Engineer: What surface does the nanobody cover on this target, a PqqD family protein from Nocardioides?

Analyst: A patch of beta strands and their adjoining loops. All structures and binding changes here are computed, and no measurement confirms them.

Engineer: The target sequence is MTDSGSSAAGVEPDDRAGAGGPADAGTAVWRRATSTAYVESADESDQRVVVLDLDHLELPPYVFEGSAAQIWGCIDGDRTVAEIVHDLAEAFEVPDDVVGPDVREFVDRLRDLGLIVADDVS

The starting nanobody, numbered sequentially rather than by an antibody scheme, is EVQLVESGGGVVQPGGSLRLSCAASGSISNFIFLAWYRQAPGKQRELVALINLYGDIDSADSVKGRFTISRVNAKDTVYLQMNSLRPEDTALYYCYMFDESDGGYRAYWGQGTLVTVSS

Structure prediction before any mutation:
Amino acid sequence: MTDSGSSAAGVEPDDRAGAGGPADAGTAVWRRATSTAYVESADESDQRVVVLDLDHLELPPYVFEGSAAQIWGCIDGDRTVAEIVHDLAEAFEVPDDVVGPDVREFVDRLRDLGLIVADDVS
Amino acid sequence: EVQLVESGGGVVQPGGSLRLSCAASGSISNFIFLAWYRQAPGKQRELVALINLYGDIDSADSVKGRFTISRVNAKDTVYLQMNSLRPEDTALYYCYMFDESDGGYRAYWGQGTLVTVSS
Repeated sequence: MTDSGSSAAGVEPDDRAGAGGPADAGTAVWRRATSTAYVESADESDQRVVVLDLDHLELPPYVFEGSAAQIWGCIDGDRTVAEIVHDLAEAFEVPDDVVGPDVREFVDRLRDLGLIVADDVS
Repeated sequence: EVQLVESGGGVVQPGGSLRLSCAASGSISNFIFLAWYRQAPGKQRELVALINLYGDIDSADSVKGRFTISRVNAKDTVYLQMNSLRPEDTALYYCYMFDESDGGYRAYWGQGTLVTVSS
């Protein structure tokens, strides 16, 4: 449930299970970076989002489809990764641990790309 | 292929206003992103404001409350209304448009229009 978001120097997932800080990926609230613009498909039968990194215009836009688009839609500045996993698992009528690894992996990728940031309320 | 032509730049005193226009050579009604960027001498190009297909706006913090982007699809034109101009707004302003087309996505840039804010 709490996977450590501190994958920088010297922090491992089993550490994250016990210790969560404000920036811990498992307990952080995530929002889309201010450096992104996006357009979600209006057609509900065709779940797709186009995301533009405003700071790296040399890169093509990202196109997320299906579950990736749904995960993007959940990154609203109000939910932790665990809450996103739970909401998607409920919508798909499966246990949280069926979707959890894929959600965490995608969120980590979005963070590494700079498309999302932890919303650190200080 | 779409071409973009900016206009409306010029010399203005601090506190003044200008309106930039970017006219497209084709329809913009389905363009996903329309934006203004600027580049001052010796600086990196930066976003000023962006408006998407649904009218959602992203603006740089440095211009919020002073600059307003708008699109008028019937004129195939995007505008930047610049109020309360400051010397640090001096830059070459570029229009950017991003379109989805069959088989891919295309980005278009204008040549730029110069805005100089000086007393």

For the first trial, assess whether N52Y is likely to gain or lose affinity.

Analyst: Likely to lose it. This puts a large aromatic ring in CDR2, but neither version settles into a reliable pose, so contacts can't explain the loss. The starting design remains the current lead.

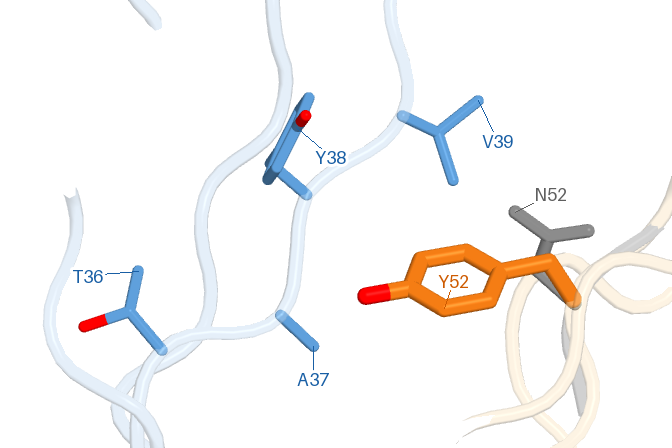
N52Y near target Thr36, Ala37, Tyr38 and Val39, with the old binder overlaid on the new pose, the old side chain gray, the new orange and target residues blue. The close-ups each come from a single predicted structure, whose polar contacts are dashed; only those that persist from model to model count as bonds in the text.

Engineer: Is Y96I going to bind worse?

Analyst: No, it is predicted to bind far better, and becomes the current lead. A credible pose emerges, with Ile96 in CDR3 against target Leu57. A compact hydrophobic side chain probably fits that leucine better than a phenol ring.

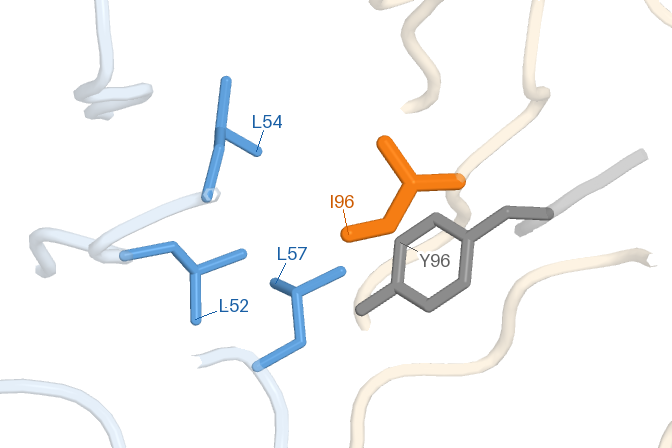
Y96I beside target Leu52, Leu54 and Leu57.

Engineer: Does F98L reduce affinity?

Analyst: No, it raises predicted affinity greatly and is carried forward. In CDR3, Phe98 lies against target Val50, Leu52 and Pro61. Leucine keeps the first two, and binder Ile96 now also reaches target Leu52. Less bulk may let the loop seat better.

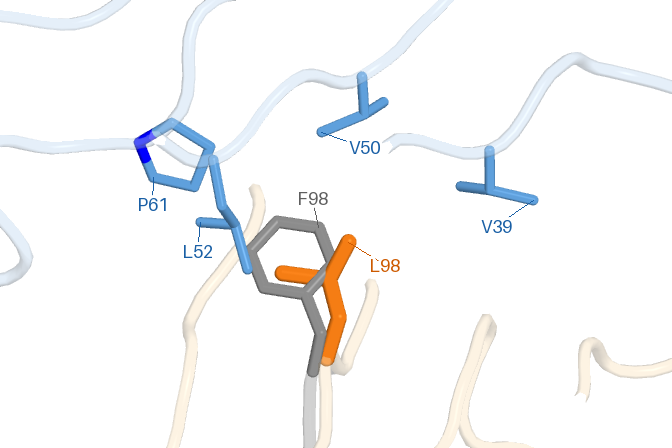
F98L beside target Val39, Val50, Leu52 and Pro61.

Engineer: Before I order L50F/L98V/Y105M, does it hurt binding?

Analyst: Yes, predicted binding suffers badly, and the pose becomes uncertain. In the current lead, CDR2's Leu50 grazes target Ala37 and Tyr38, while Leu98 meets target Val50 and Leu52. CDR3's Tyr105 hydrogen-bonds to target Arg48 and covers Val50, Pro61 and Val63. No single mutation can be blamed.

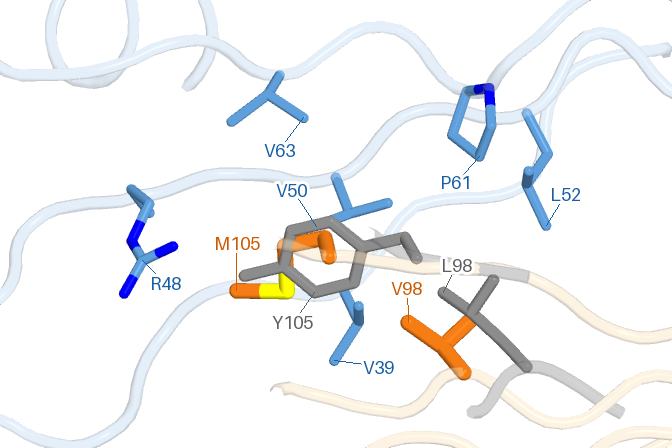
Y105M and L98V beside target Val39, Arg48, Val50, Leu52, Pro61 and Val63.

Engineer: Is Y54D likely to gain or lose affinity?

Analyst: Likely neither, so the current lead stays. Tyr54 in CDR2 rests on target Ala42, which aspartate only brushes. That contact seems to contribute little.

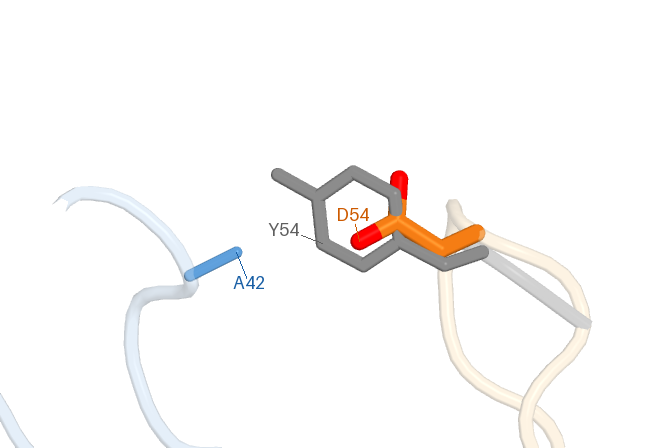
Y54D beside target Ala42.

Engineer: Will L50I/L98M/Y105R bind worse?

Analyst: Yes, far worse by prediction, with no dependable pose. The two leucines' replacements stay hydrophobic but change shape, and arginine puts a positive charge where tyrosine meets target Arg48. Any of these might be responsible.

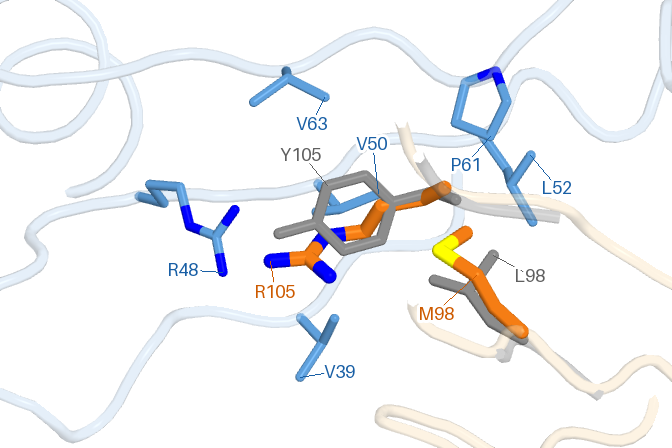
Y105R and L98M beside target Val39, Arg48, Val50, Leu52, Pro61 and Val63.

Engineer: Does Y54D/D58K/G104E lower affinity?

Analyst: No, it raises computed affinity, and this becomes the current lead. In CDR2, Asp58 has no lasting contact, whereas Lys58 forms a salt bridge with target Glu40, rests on Tyr38 and hydrogen-bonds to its backbone. Neither Asp54 nor CDR3's Glu104 holds the target, and binder Glu100 loses its salt bridge to target Arg48. Lysine is a plausible contributor, but this trial doesn't isolate it.

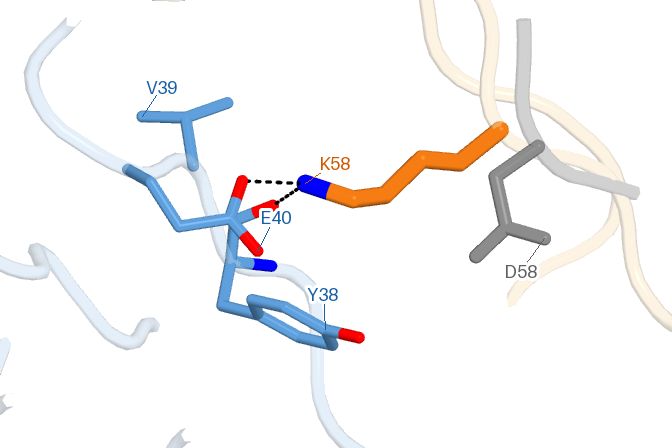
D58K beside target Tyr38, Val39 and Glu40.

Engineer: Before I96F goes on the order sheet, does it hurt binding?

Analyst: Yes, modelled binding suffers. Phenylalanine still meets target Leu52 and Leu57, but the pose shifts. In the binder's framework, Gln44 and Arg45 lose hydrogen bonds to target Asp55 and the Leu54 backbone, respectively. Binder Tyr37 trades packing on Leu54 for a hydrogen bond to its backbone. New contacts from binder Phe33 and Asn52 to target Tyr38 apparently don't compensate.

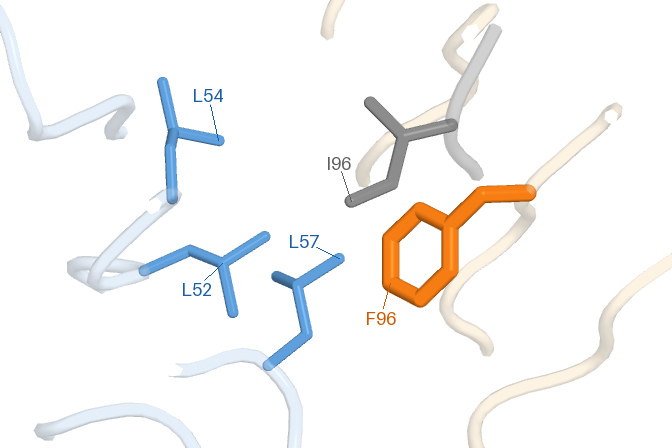
I96F beside target Leu52, Leu54 and Leu57.

Engineer: Assess I96Y: gain or loss?

Analyst: Likely a loss. The original tyrosine reaches the same two target leucines, with the same shift and lost framework bonds as phenylalanine. That implicates the ring rather than the hydroxyl. Ile96 stays.

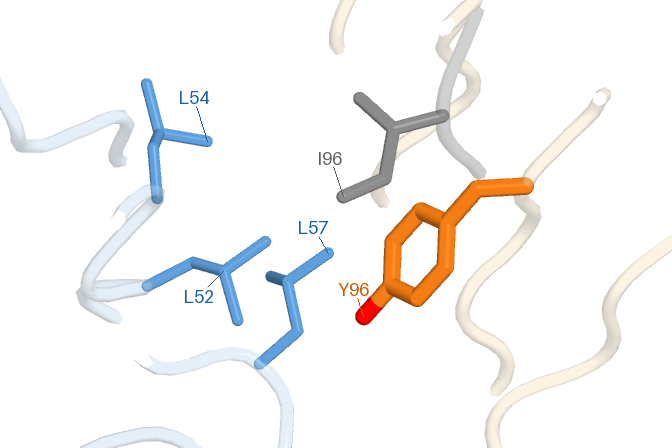
I96Y beside target Leu52, Leu54 and Leu57.

Engineer: Is K58F going to bind worse?

Analyst: Yes, worse in the predictions. Phenylalanine can supply neither the salt bridge to target Glu40 nor the hydrogen bond to Tyr38, and makes no lasting contact. Binder Leu98 picks up target Val50, but the result supports keeping lysine.

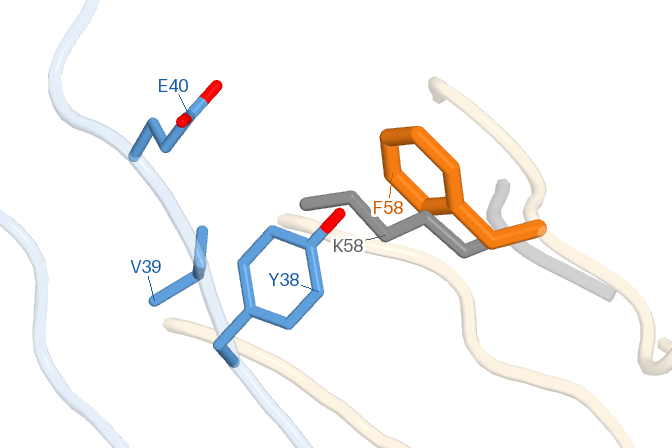
K58F beside target Tyr38, Val39 and Glu40.

Engineer: Does I32L reduce affinity?

Analyst: Yes, predicted affinity falls sharply. Ile32 in CDR1 only skims target Val39, while leucine presses against Val39 and Val50. However, the pose shifts, and binder Gln44 and Arg45 again lose their hydrogen bonds. Extra local contact seems to cost the wider fit.

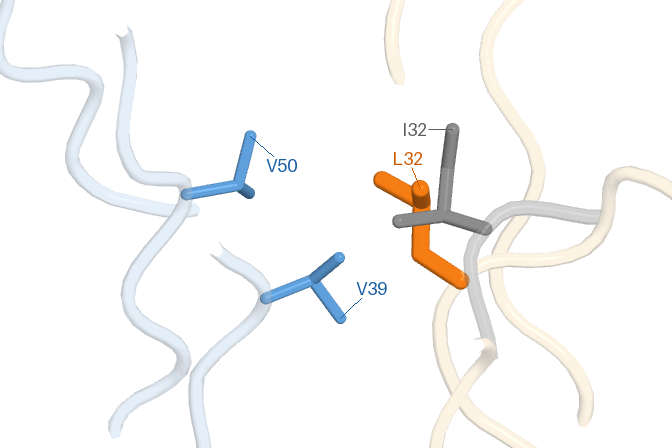
I32L beside target Val39 and Val50.

Engineer: If I order Y105A, does binding suffer?

Analyst: Yes, it is expected to. Tyrosine spans target Val50, Pro61 and Val63, whereas alanine reaches only Pro61. A methyl group is probably too small to cover that hydrophobic patch.

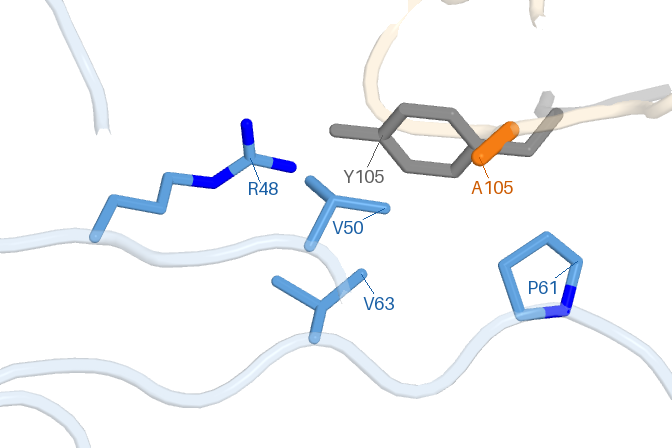
Y105A beside target Arg48, Val50, Pro61 and Val63.

Engineer: Is L50Y likely to gain or lose affinity?

Analyst: Likely to lose a great deal. In the current lead, Leu50 sits on target Ala37 and Val39. Tyrosine holds neither, and binder Lys58 loses its grip on target Tyr38 and Glu40, despite new packing by binder Leu47 and Leu98. The ring may be too large here.

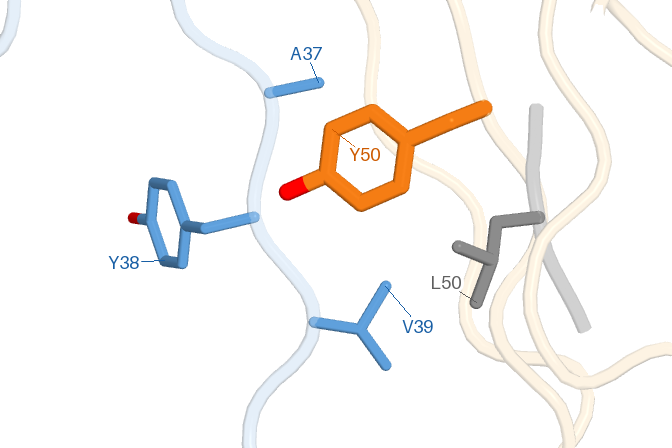
L50Y beside target Ala37, Tyr38 and Val39.

Engineer: Will F33A/L50V/L98F bind worse?

Analyst: Yes, the prediction is far worse. CDR1's Phe33 covers target Ala37, Val39 and Leu52, and alanine keeps only Val39. Phe98 now reaches all three, but binder Val50 merely grazes target Tyr38. Binder Lys58 loses its hydrogen bond, and Ile96 leaves target Leu57. The individual effects can't be separated.

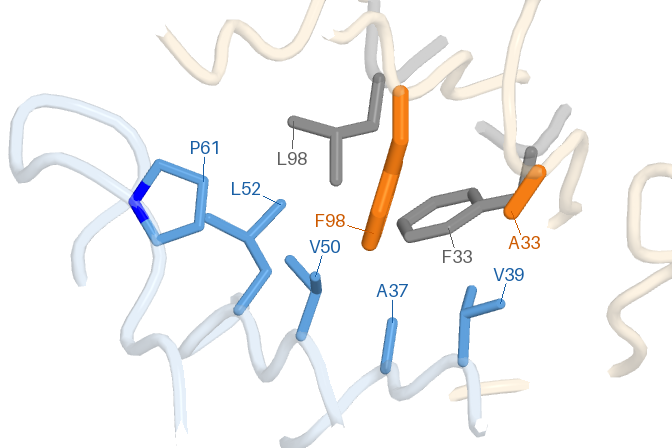
L98F and F33A beside target Ala37, Val39, Val50, Leu52 and Pro61.

Engineer: Does F33H weaken binding?

Analyst: Yes, it cuts computed affinity steeply, leaving no trustworthy pose. Histidine keeps a ring, but a smaller, polar one, probably a poor match for target Ala37, Val39 and Leu52.

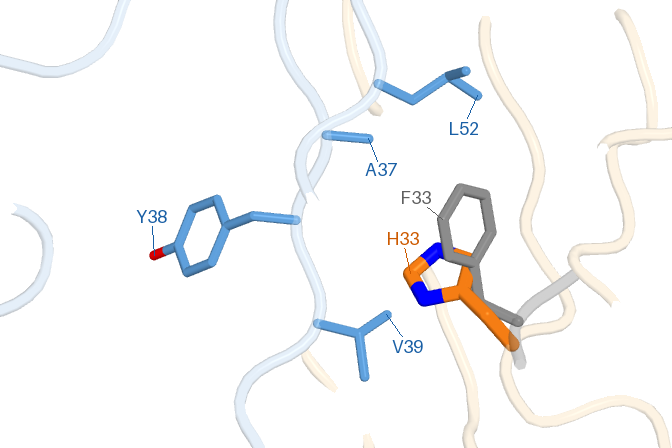
F33H beside target Ala37, Tyr38, Val39 and Leu52.

Engineer: Before I order L98F alone, does it hurt?

Analyst: Yes, predicted binding drops. In the current lead, Leu98 rests on target Pro61, and phenylalanine adds Val50 and Leu52. Those extra contacts don't explain a loss, but it agrees with the earlier preference for leucine.

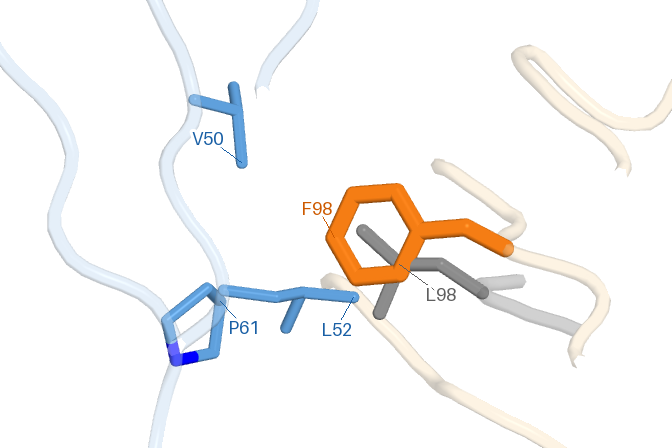
L98F beside target Val50, Leu52 and Pro61.

Engineer: Assess whether I32L/Y105V/A107R gains or loses affinity.

Analyst: Likely a large loss. Leu32 again meets target Val39 and Val50, while Val105 keeps only target Pro61. In CDR3, Ala107 touches target Leu52; arginine instead lies on Leu57 and hydrogen-bonds to the Leu57 and Leu59 backbones. The pose shifts, breaking the same framework bonds. I32L alone is already very damaging in the predictions, so arginine's own effect is unknown.

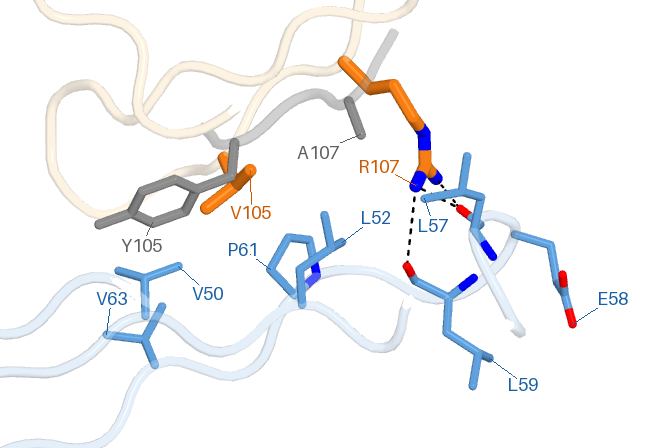
Y105V and A107R beside target Val50, Leu52, Leu57, Glu58, Leu59, Pro61 and Val63.

Engineer: Which design comes out best?

Analyst: The one carrying Y54D/D58K/Y96I/F98L/G104E, with a confidently modelled interface and far better predicted binding than the start: EVQLVESGGGVVQPGGSLRLSCAASGSISNFIFLAWYRQAPGKQRELVALINLDGDIKSADSVKGRFTISRVNAKDTVYLQMNSLRPEDTALYYCIMLDESDGEYRAYWGQGTLVTVSS

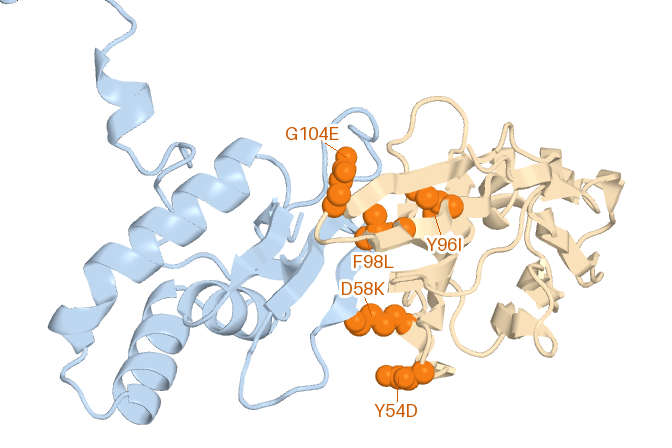
The final complex, with the target pale blue, the binder pale orange and the changed side chains as orange spheres.

Engineer: What does this target want from a binder?

Analyst: The predictions favor closely fitted hydrophobic side chains with polar anchors beside them. Binder Phe33 and Leu50 cover target Ala37 and Val39, while binder Tyr105 spans target Val50, Pro61 and Val63. Positions 96 and 98 prefer aliphatic residues: isoleucine against target Leu52 and Leu57, and leucine against Pro61.

Binder Lys58 supplies a positive charge for target Glu40 and a hydrogen bond to Tyr38. The framework takes part too, with Tyr37, Gln44, Arg45 and Trp109 holding the target loop around Leu54, Asp55 and Leu57.

The predictions argue against aromatic rings at binder positions 58, 96 and 98, tyrosine at 50, histidine at 33, alanine at 105 and leucine at 32. They also disfavor added contacts that pull the framework out of place.